Researcher: The chemical problem at this site is how to cover a patch of aromatic and aliphatic side chains while accommodating the charges around it. The target is an archaeal SRPBCC family protein, and the binder is a minibinder with two helices.

Target sequence: MAERHIVIEKERLNYEGLFNAKELFEIIKSWAADKGYWVVEKIHAESLKPEGKYIELVLDPVFKKLTDYAKSVIKIRIQMSEVKDVTVEIDKRKTKLQEGKIKIVFDGILETDYEHRWEMKPLFYVIRTLWEKYIYTPFISGFEKDIKRDLMKLKDDIKSYLNLAKFRIK

Starting binder: DETEILLKILEAALKYIPKIAKKARKKFDDDDDDDDQKIYYKLFDIGIEITDIVAEILEELQQ

A model of the two together, with the target as the first chain:
């Protein structure tokens, strides 16, 4: 019944190097708590391949209620490939990390739940036209801007973590 | 005619909501003020709720 508006489609982040998979997930959880998102883990799959471990994590939906009639819905697909456990020395301590490739794809969607609200009412098309002209059009871009801001903050948090992980030893 | 008056009232109310929302939006974008964000989102819902009321009244007038 809700209408779906694509805000960001297939925003990507790619990385190769050192990381801690548990810390990466904690970054997503921390961001969700801070921004008010509920996270549903749809897929968590691991397989061992000749080139290393493959891990797929799909968080769908990652959602937040904006108003009683509109919500932010984000999908996060994380694919880790060629993953190997490594032990490195950080500040003269041995620390267990992973080395491999990470691909993350983000999608952001605005869901609205008002479009059928007046279908059975007299003068529906007049009412709908007034609503679209004066409310929908001015507000929709602000909602999309807010969803984009939330999603890009997560991407930036992950990038910042991965940049620090990259340079901790090398 | 009652119908025409109600539609003019609806249009006036819906026309002014985004004017108020624009001010709240600007303050939220500039200052990251949680209260202005709440006002902005609430005004969208108020627009729906005003429209609900007018639609109900129009339905009652046609019975």
């Amino acid at each position: 019944m809700a209408e779906r508006h694509i805000v960001i489609e297939k925003e990507r982040l790619n990385y190769e190097g050192l990381f801690n998979a548990k810390e990466l997930f904690e970054i997503i959880k921390s961001w969700a708590a801070d921004k008010g998102y509920w996270v549903v883990e749809k897929i968590h799959a691991e397989s061992l391949k000749p080139e290393g471990k493959y891990i797929e994590l799909v968080l769908d939906p990652v959602f937040k209620k904006l108003t009683d009639y509109a919500k932010s819905v984000i999908k996060i697909r994380i694919q880790m490939s060629e993953v190997k456990d490594v032990t490195v020395e950080i500040d003269k301590r041995k620390t267990k990390l992973q080395e491999g490739k990470i691909k993350i794809v983000f999608d952001g969607i605005l869901e609205t739940d008002y479009e059928h609200r007046w279908e059975m009412k007299p003068l529906f098309y007049v009412i709908r036209t007034l609503w679209e002209k004066y409310i929908y059009t001015p507000f929709i871009s602000g909602f999309e801007k807010d969803i984009k801001r939330d999603l890009m903050k997560l991407k930036d948090d992950i990038k910042s973590y991965l940049n620090l992980a990259k340079f901790r030893i090398k | 005619d009652e119908t025409e008056i109600l539609l003019k009232i609806l249009e006036a109310a819906l026309k002014y909501i985004p004017k108020i929302a624009k001010k709240a939006r600007k303050k939220f974008d500039d200052d990251d003020d949680d209260d202005d964000q709440k006002i902005y989102y609430k005004l969208f819902d108020i627009g729906i709720e005003i429209t609900d009321i007018v639609a109900e009244i129009l339905e009652e007038l046609q019975q």

Modeller: All structures here are computed, as is every verdict on whether binding rises, falls or holds; nothing is measured. Positions up to 63 refer to the binder, and higher ones to the target. Each mutant is compared with the incumbent, the best design so far, which stays in place unless I say otherwise.

Researcher: What happens with I to R at position 48 and E to F at position 59?

Modeller: Predicted binding is essentially unchanged. On helix 2, I48 lies against the target's Y69, Y114, R117 and W131. Arginine keeps Y69 and W131 and hydrogen bonds to the D113 backbone. F59 trades a salt bridge with K121 for contact with F124. Gains and losses may cancel.

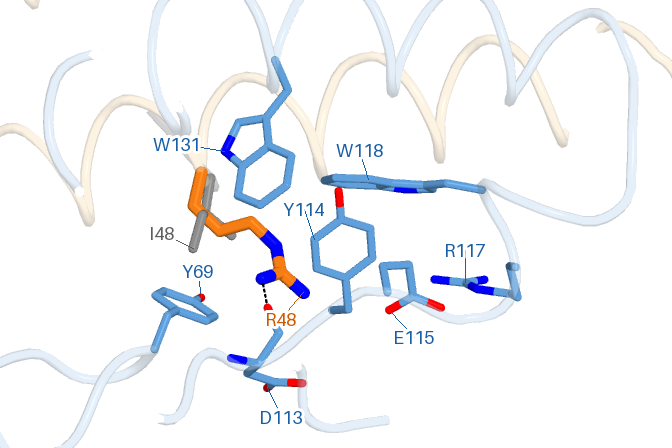
I to R at position 48 near Y69, D113 and W131, with old side chains gray, new ones orange and target residues blue. Only one of the repeated predictions is pictured each time, with dashes for its possible hydrogen bonds; the text goes by what most predictions agree on, which may be fewer bonds.

Researcher: And R to K at position 25 with A to I at position 55?

Modeller: This mutant is predicted to preserve binding. On helix 1, lysine retains the salt bridge to the target's D146 but loses arginine's hydrogen bond to the G142 backbone. I55 reaches beyond K121 to W118, F124 and I127, with no net benefit for the pair.

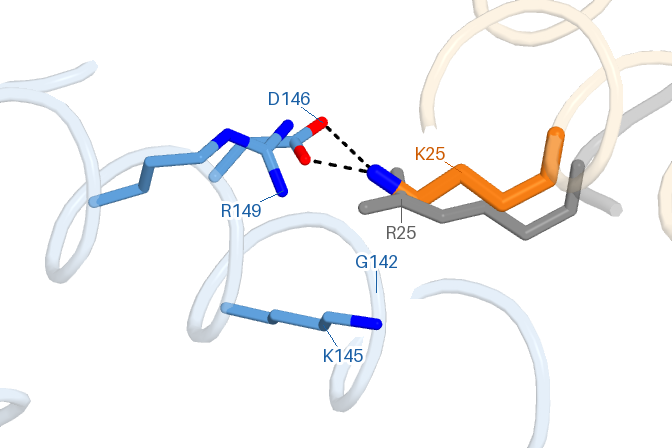
R to K at position 25, with G142, K145, D146 and R149.

Researcher: What about L to F at position 14 and P to L at position 18?

Modeller: Together they are predicted to improve binding, and this mutant becomes the incumbent. F14 keeps leucine's contacts with L130, Y134 and I135 and adds W131. L18 touches Y134 as well as P138. Both plausibly bury more hydrophobic surface, and removing proline may steady helix 1, but their contributions cannot be separated.

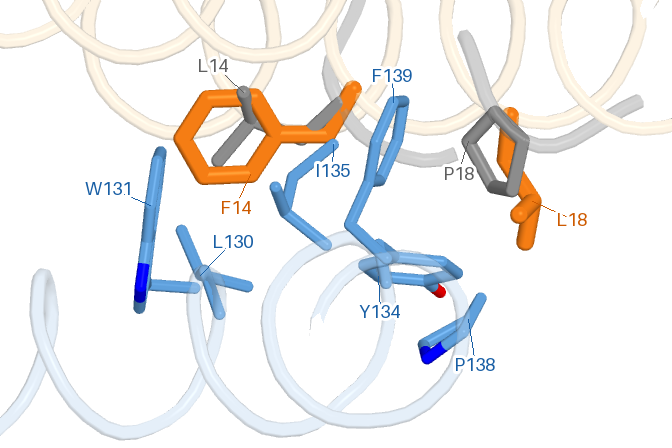
L to F at position 14 and P to L at position 18, near W131, Y134 and P138.

Researcher: How does A to V at position 21 fare with A to L at position 55?

Modeller: The pair is predicted to impair binding. V21 meets only F139, as alanine does. L55 exchanges K121 for W118, L123, F124 and I127, while the binder's L58 and E59 lose contact with L123 and P122. The added bulk may displace its neighbours.

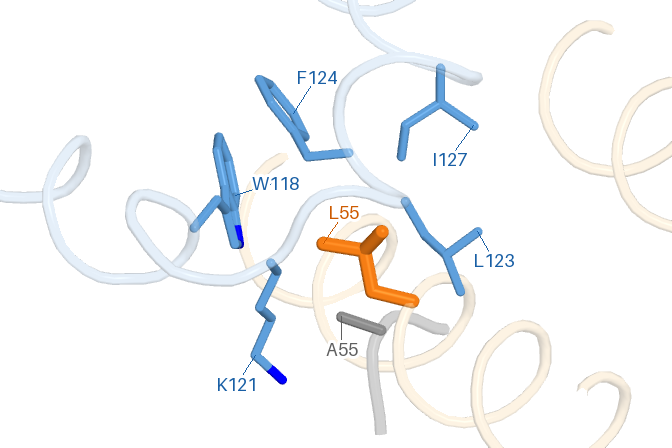
A to L at position 55, with W118, K121, L123, F124 and I127.

Researcher: Take L to F at position 18 and I to E at position 48.

Modeller: These are predicted to impair binding severely. F18 loses Y134, as does the binder's E11. E48 forms a salt bridge with R117 and a hydrogen bond with W131, but leaves Y114 and W118. Those bonds may not repay the cost of stripping water from a carboxylate among aromatic rings.

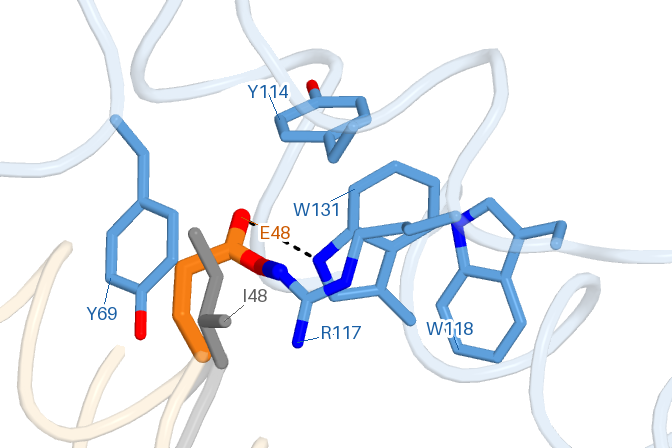
I to E at position 48, with Y114, R117, W118 and W131.

Researcher: What of Y to M at position 40 and D to V at position 45?

Modeller: That combination is predicted to impair binding. Y40 hydrogen bonds to the backbone of P138 and F139 and rests against F139 and F143; methionine keeps only the F139 packing. V45 still touches T67 and Y69 but cannot make aspartate's hydrogen bonds to T67 and the D68 backbone. Either polar loss could matter.

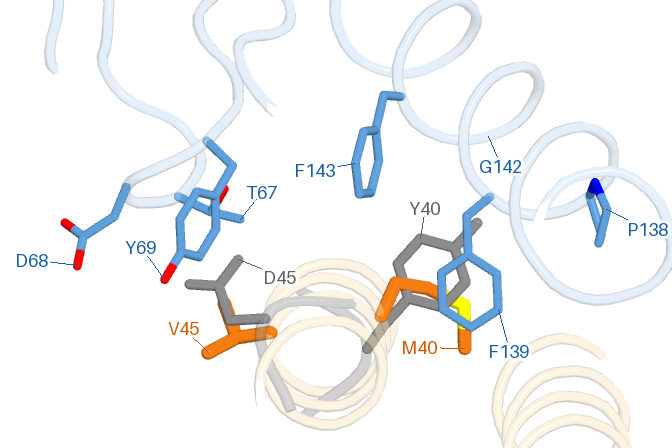
D to V at position 45 and Y to M at position 40, near T67, D68, F139 and F143.

Researcher: And L to P at position 18 with I to Y at position 48?

Modeller: The mutant is predicted to impair binding sharply. Proline scarcely reaches Y134, and the binder's E11 loses its hydrogen bond to that ring. Y48 retains isoleucine's partners and adds a hydrogen bond to R117, so the contacts point more toward helix 1, without clearing the tyrosine.

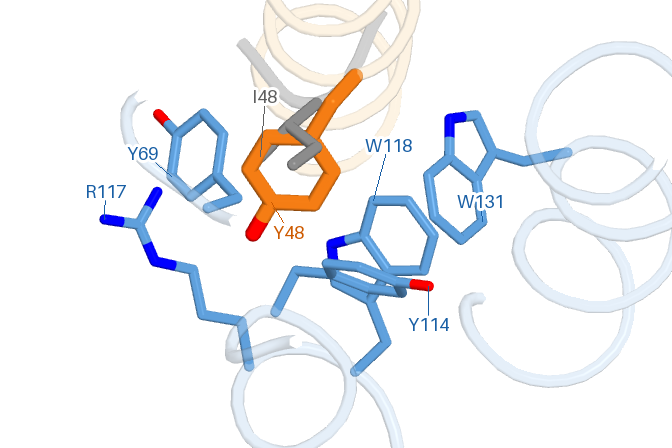
I to Y at position 48, with Y69, Y114, R117, W118 and W131.

Researcher: Consider D to F at position 45 and G to M at position 47.

Modeller: They are predicted to impair binding heavily. F45 lies against D68 and Y69 but forfeits aspartate's hydrogen bonds. Where glycine only grazes W131, methionine meets I135, while the binder's I17 loses I135 and F139. The long side chain may be crowding that region.

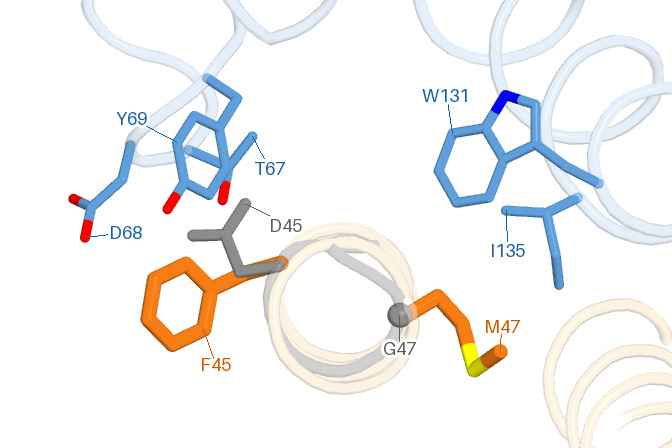
D to F at position 45 and G to M at position 47, near D68, Y69 and I135.

Researcher: What about F to L at position 14 and F to N at position 44?

Modeller: Predicted binding holds about level. L14 reaches the same partners as phenylalanine here, including W131. N44 keeps F139 and F143 but gives up Y114, W131 and I135. New polar contacts from the binder's D32 to R149 and Q37 to D146 might compensate, but the contacts do not really explain this tolerance.

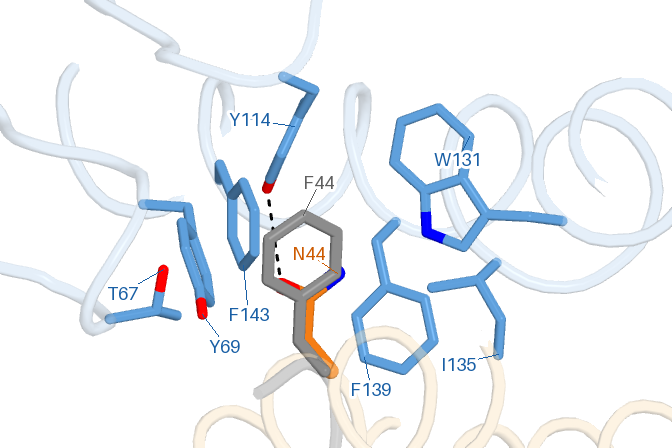
F to N at position 44, with Y114, W131, I135, F139 and F143.

Researcher: And L to V at position 7 with L to Y at position 18?

Modeller: These are predicted to impair binding. Leucine 7 rests on the target's V126, which the shorter valine hardly reaches. Y18 keeps P138 but loses Y134, as F18 does, suggesting that a ring fits there less well than leucine.

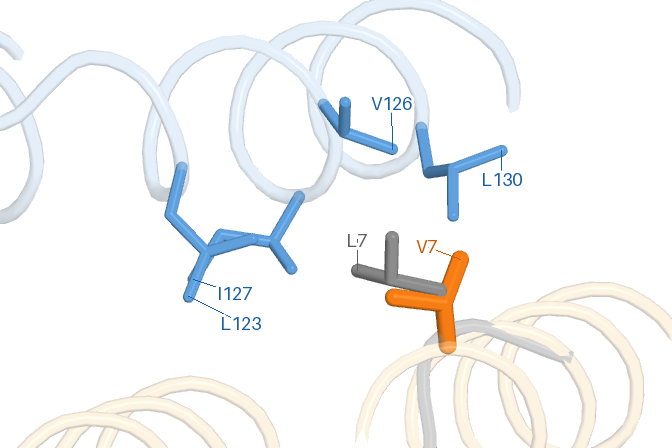
L to V at position 7, with L123, V126, I127 and L130.

Researcher: How about G to A at position 47 and I to H at position 48?

Modeller: They are predicted to leave binding much as it is. Alanine's methyl group settles against W131 and I135. Histidine keeps Y69, R117 and W131 but loses Y114 and W118, so one substitution may offset the other.

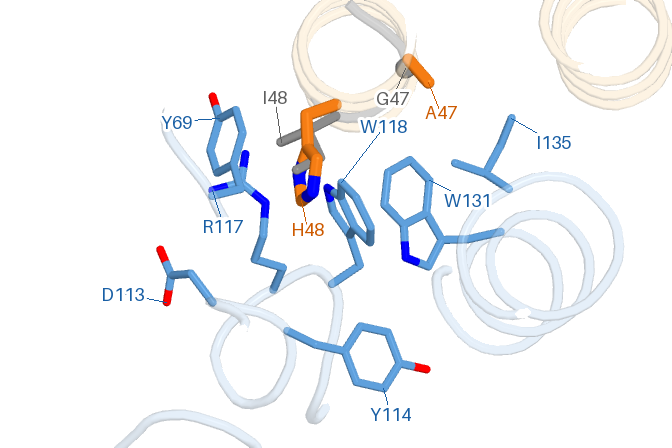
I to H at position 48 and G to A at position 47, near Y114, W118, W131 and I135.

Researcher: What follows from R to Y at position 25 and D to E at position 29?

Modeller: No appreciable change in binding is predicted. Y25 replaces the D146 salt bridge with hydrogen bonds to D146 and R149, and removes a positive charge near K145 and R149. E29 pairs with both of those, where the incumbent's aspartate pairs with K145. This edge seems to accept alternative polar arrangements.

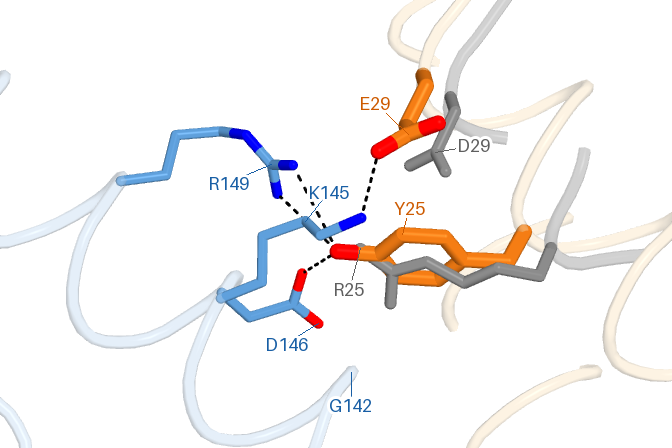
R to Y at position 25 and D to E at position 29, near K145, D146 and R149.

Researcher: Take F to E at position 14 and E to A at position 56.

Modeller: This pair is predicted to impair binding. E14 loses W131 and puts a charge against L130, Y134 and I135, probably a poor setting for it. A56 also gives up the salt bridge to K121.

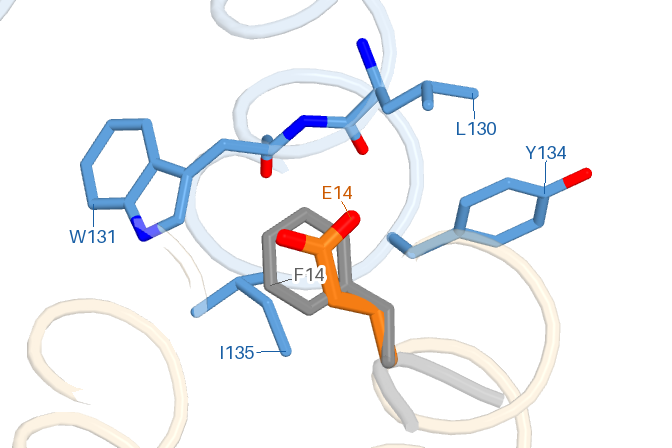
F to E at position 14, with L130, W131, Y134 and I135.

Researcher: And K to E at position 15, again with E to A at position 56?

Modeller: That is also predicted to impair binding. E15 preserves lysine's packing against Y134 and adds a hydrogen bond, while A56 again has no stable partner. The lost K121 salt bridge is a shared suspect, though neither mutant isolates it.

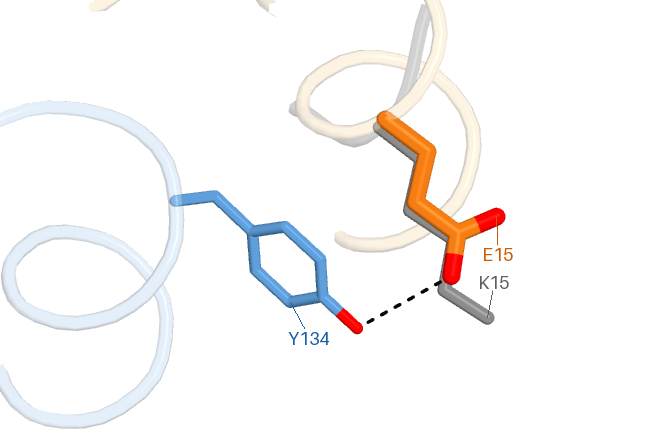
K to E at position 15, with Y134.

Researcher: What about A to L at position 21 and E to S at position 49?

Modeller: The substitutions are predicted to impair binding greatly. Serine removes a like charge near the target's D68 and makes no lasting contact. L21 still meets only F139, while the binder's I17 loses F139 and L18 loses Y134. Together with the valine result, this suggests little spare room at position 21.

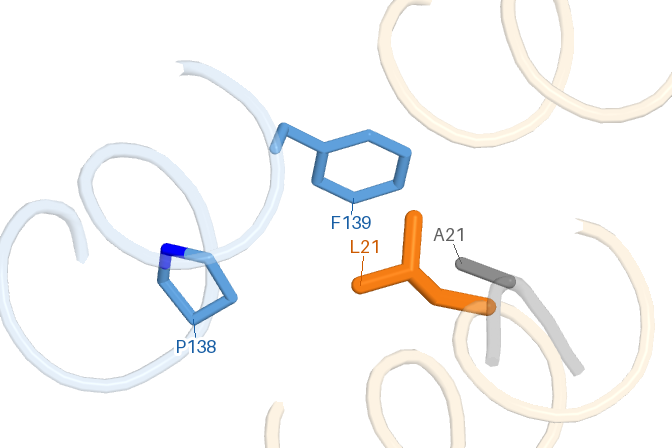
A to L at position 21, with P138 and F139.

Researcher: How does G to A at position 47 fare with E to D at position 56?

Modeller: This mutant is predicted to improve binding and becomes the incumbent. A47 fills space beside W131 and I135 that glycine leaves open, and alanine generally favors a helix. D56 keeps the K121 salt bridge with a shorter side chain. The new packing is a plausible cause, but aspartate may contribute.

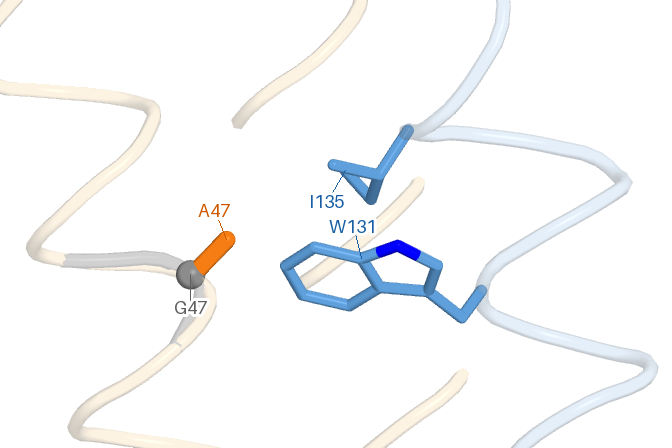
G to A at position 47, with W131 and I135.

Researcher: Consider I to Y at position 48 and A to Q at position 55.

Modeller: They are predicted to impair binding. Here Y48 hydrogen bonds to the D113 backbone but loses Y114, R117 and W118. Q55 leaves K121 for F124 and a hydrogen bond to H116. The new bonds apparently do not make up for the lost packing.

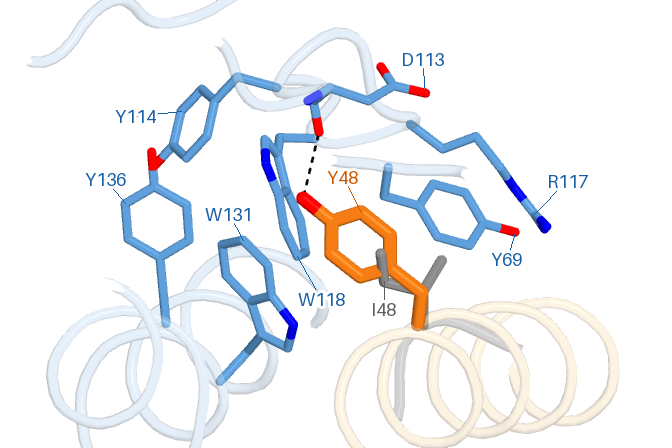
I to Y at position 48, with D113, Y114, R117 and W118.

Researcher: And K to M at position 15 with Q to A at position 37?

Modeller: This combination is predicted to impair binding. Methionine lies against Y134 as lysine does, and alanine removes only a glancing contact with D146. These local changes explain little, though elsewhere the binder's A47 loses W131 and L10 loses L130.

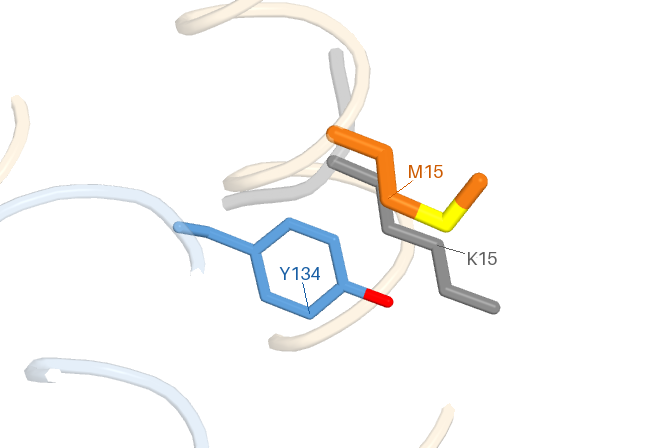
K to M at position 15, with Y134.

Researcher: What about L to I at positions 10 and 58?

Modeller: Both together are predicted to impair binding. I10 only brushes L130, which leucine contacts properly, and I58 shifts from L123 to I127. The side chains are equally large, so branching closer to the backbone may be what costs them.

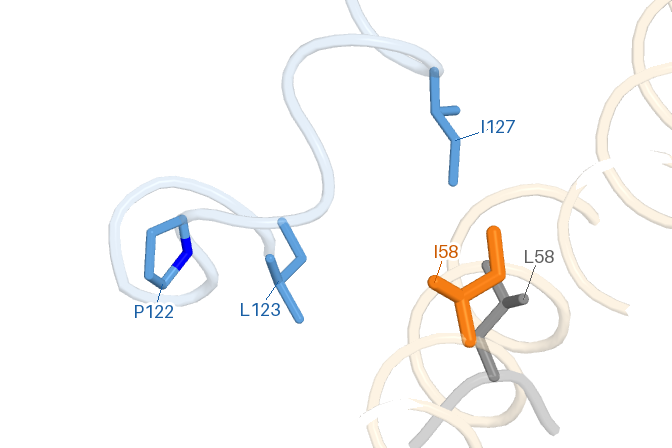
L to I at position 58, with P122, L123 and I127.

Researcher: Which design comes out best overall?

Modeller: The incumbent carrying F14, L18, A47 and D56. Its modelled interface is confident, and it is predicted to improve binding greatly over the start.

Final binder: DETEILLKILEAAFKYILKIAKKARKKFDDDDDDDDQKIYYKLFDIAIEITDIVADILEELQQ

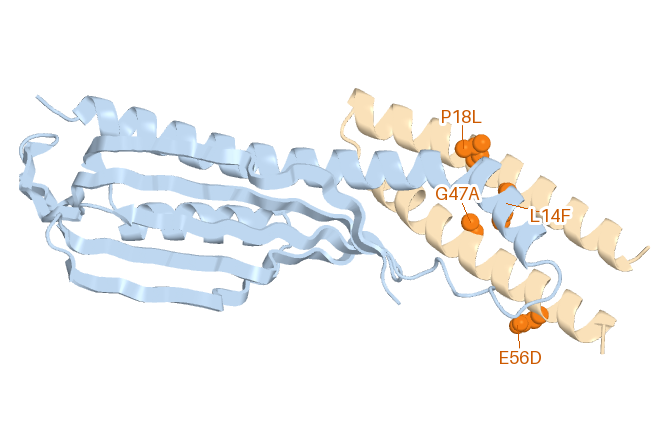
The whole final complex, with the target pale blue, the binder pale orange and side chains that differ from the start as orange spheres.

Researcher: So what does this target want from a binder?

Modeller: The predictions favor hydrophobic coverage of the target's L130, W131, Y134, I135 and F139, with the caveat that every substitution comes paired with another. On the binder, that means phenylalanine or leucine at 14, leucine at 7, 10, 18 and 58, and small alanines at 21 and 47. I48 spans the target's aromatic cluster, although arginine and histidine are tolerated in their pairings. F44 also has broad contacts but appears replaceable.

Around that core, the predictions favor keeping the hydrogen bonds of Y40 and D45, an acid at 56 facing K121, and lysine at 15, while 25 and 29 allow some polar variety. They argue against glutamate at 14 or 48, tyrosine at 48, proline or aromatic rings at 18, and bulk at 21 or 47. Enlarging 55 brings no predicted gain.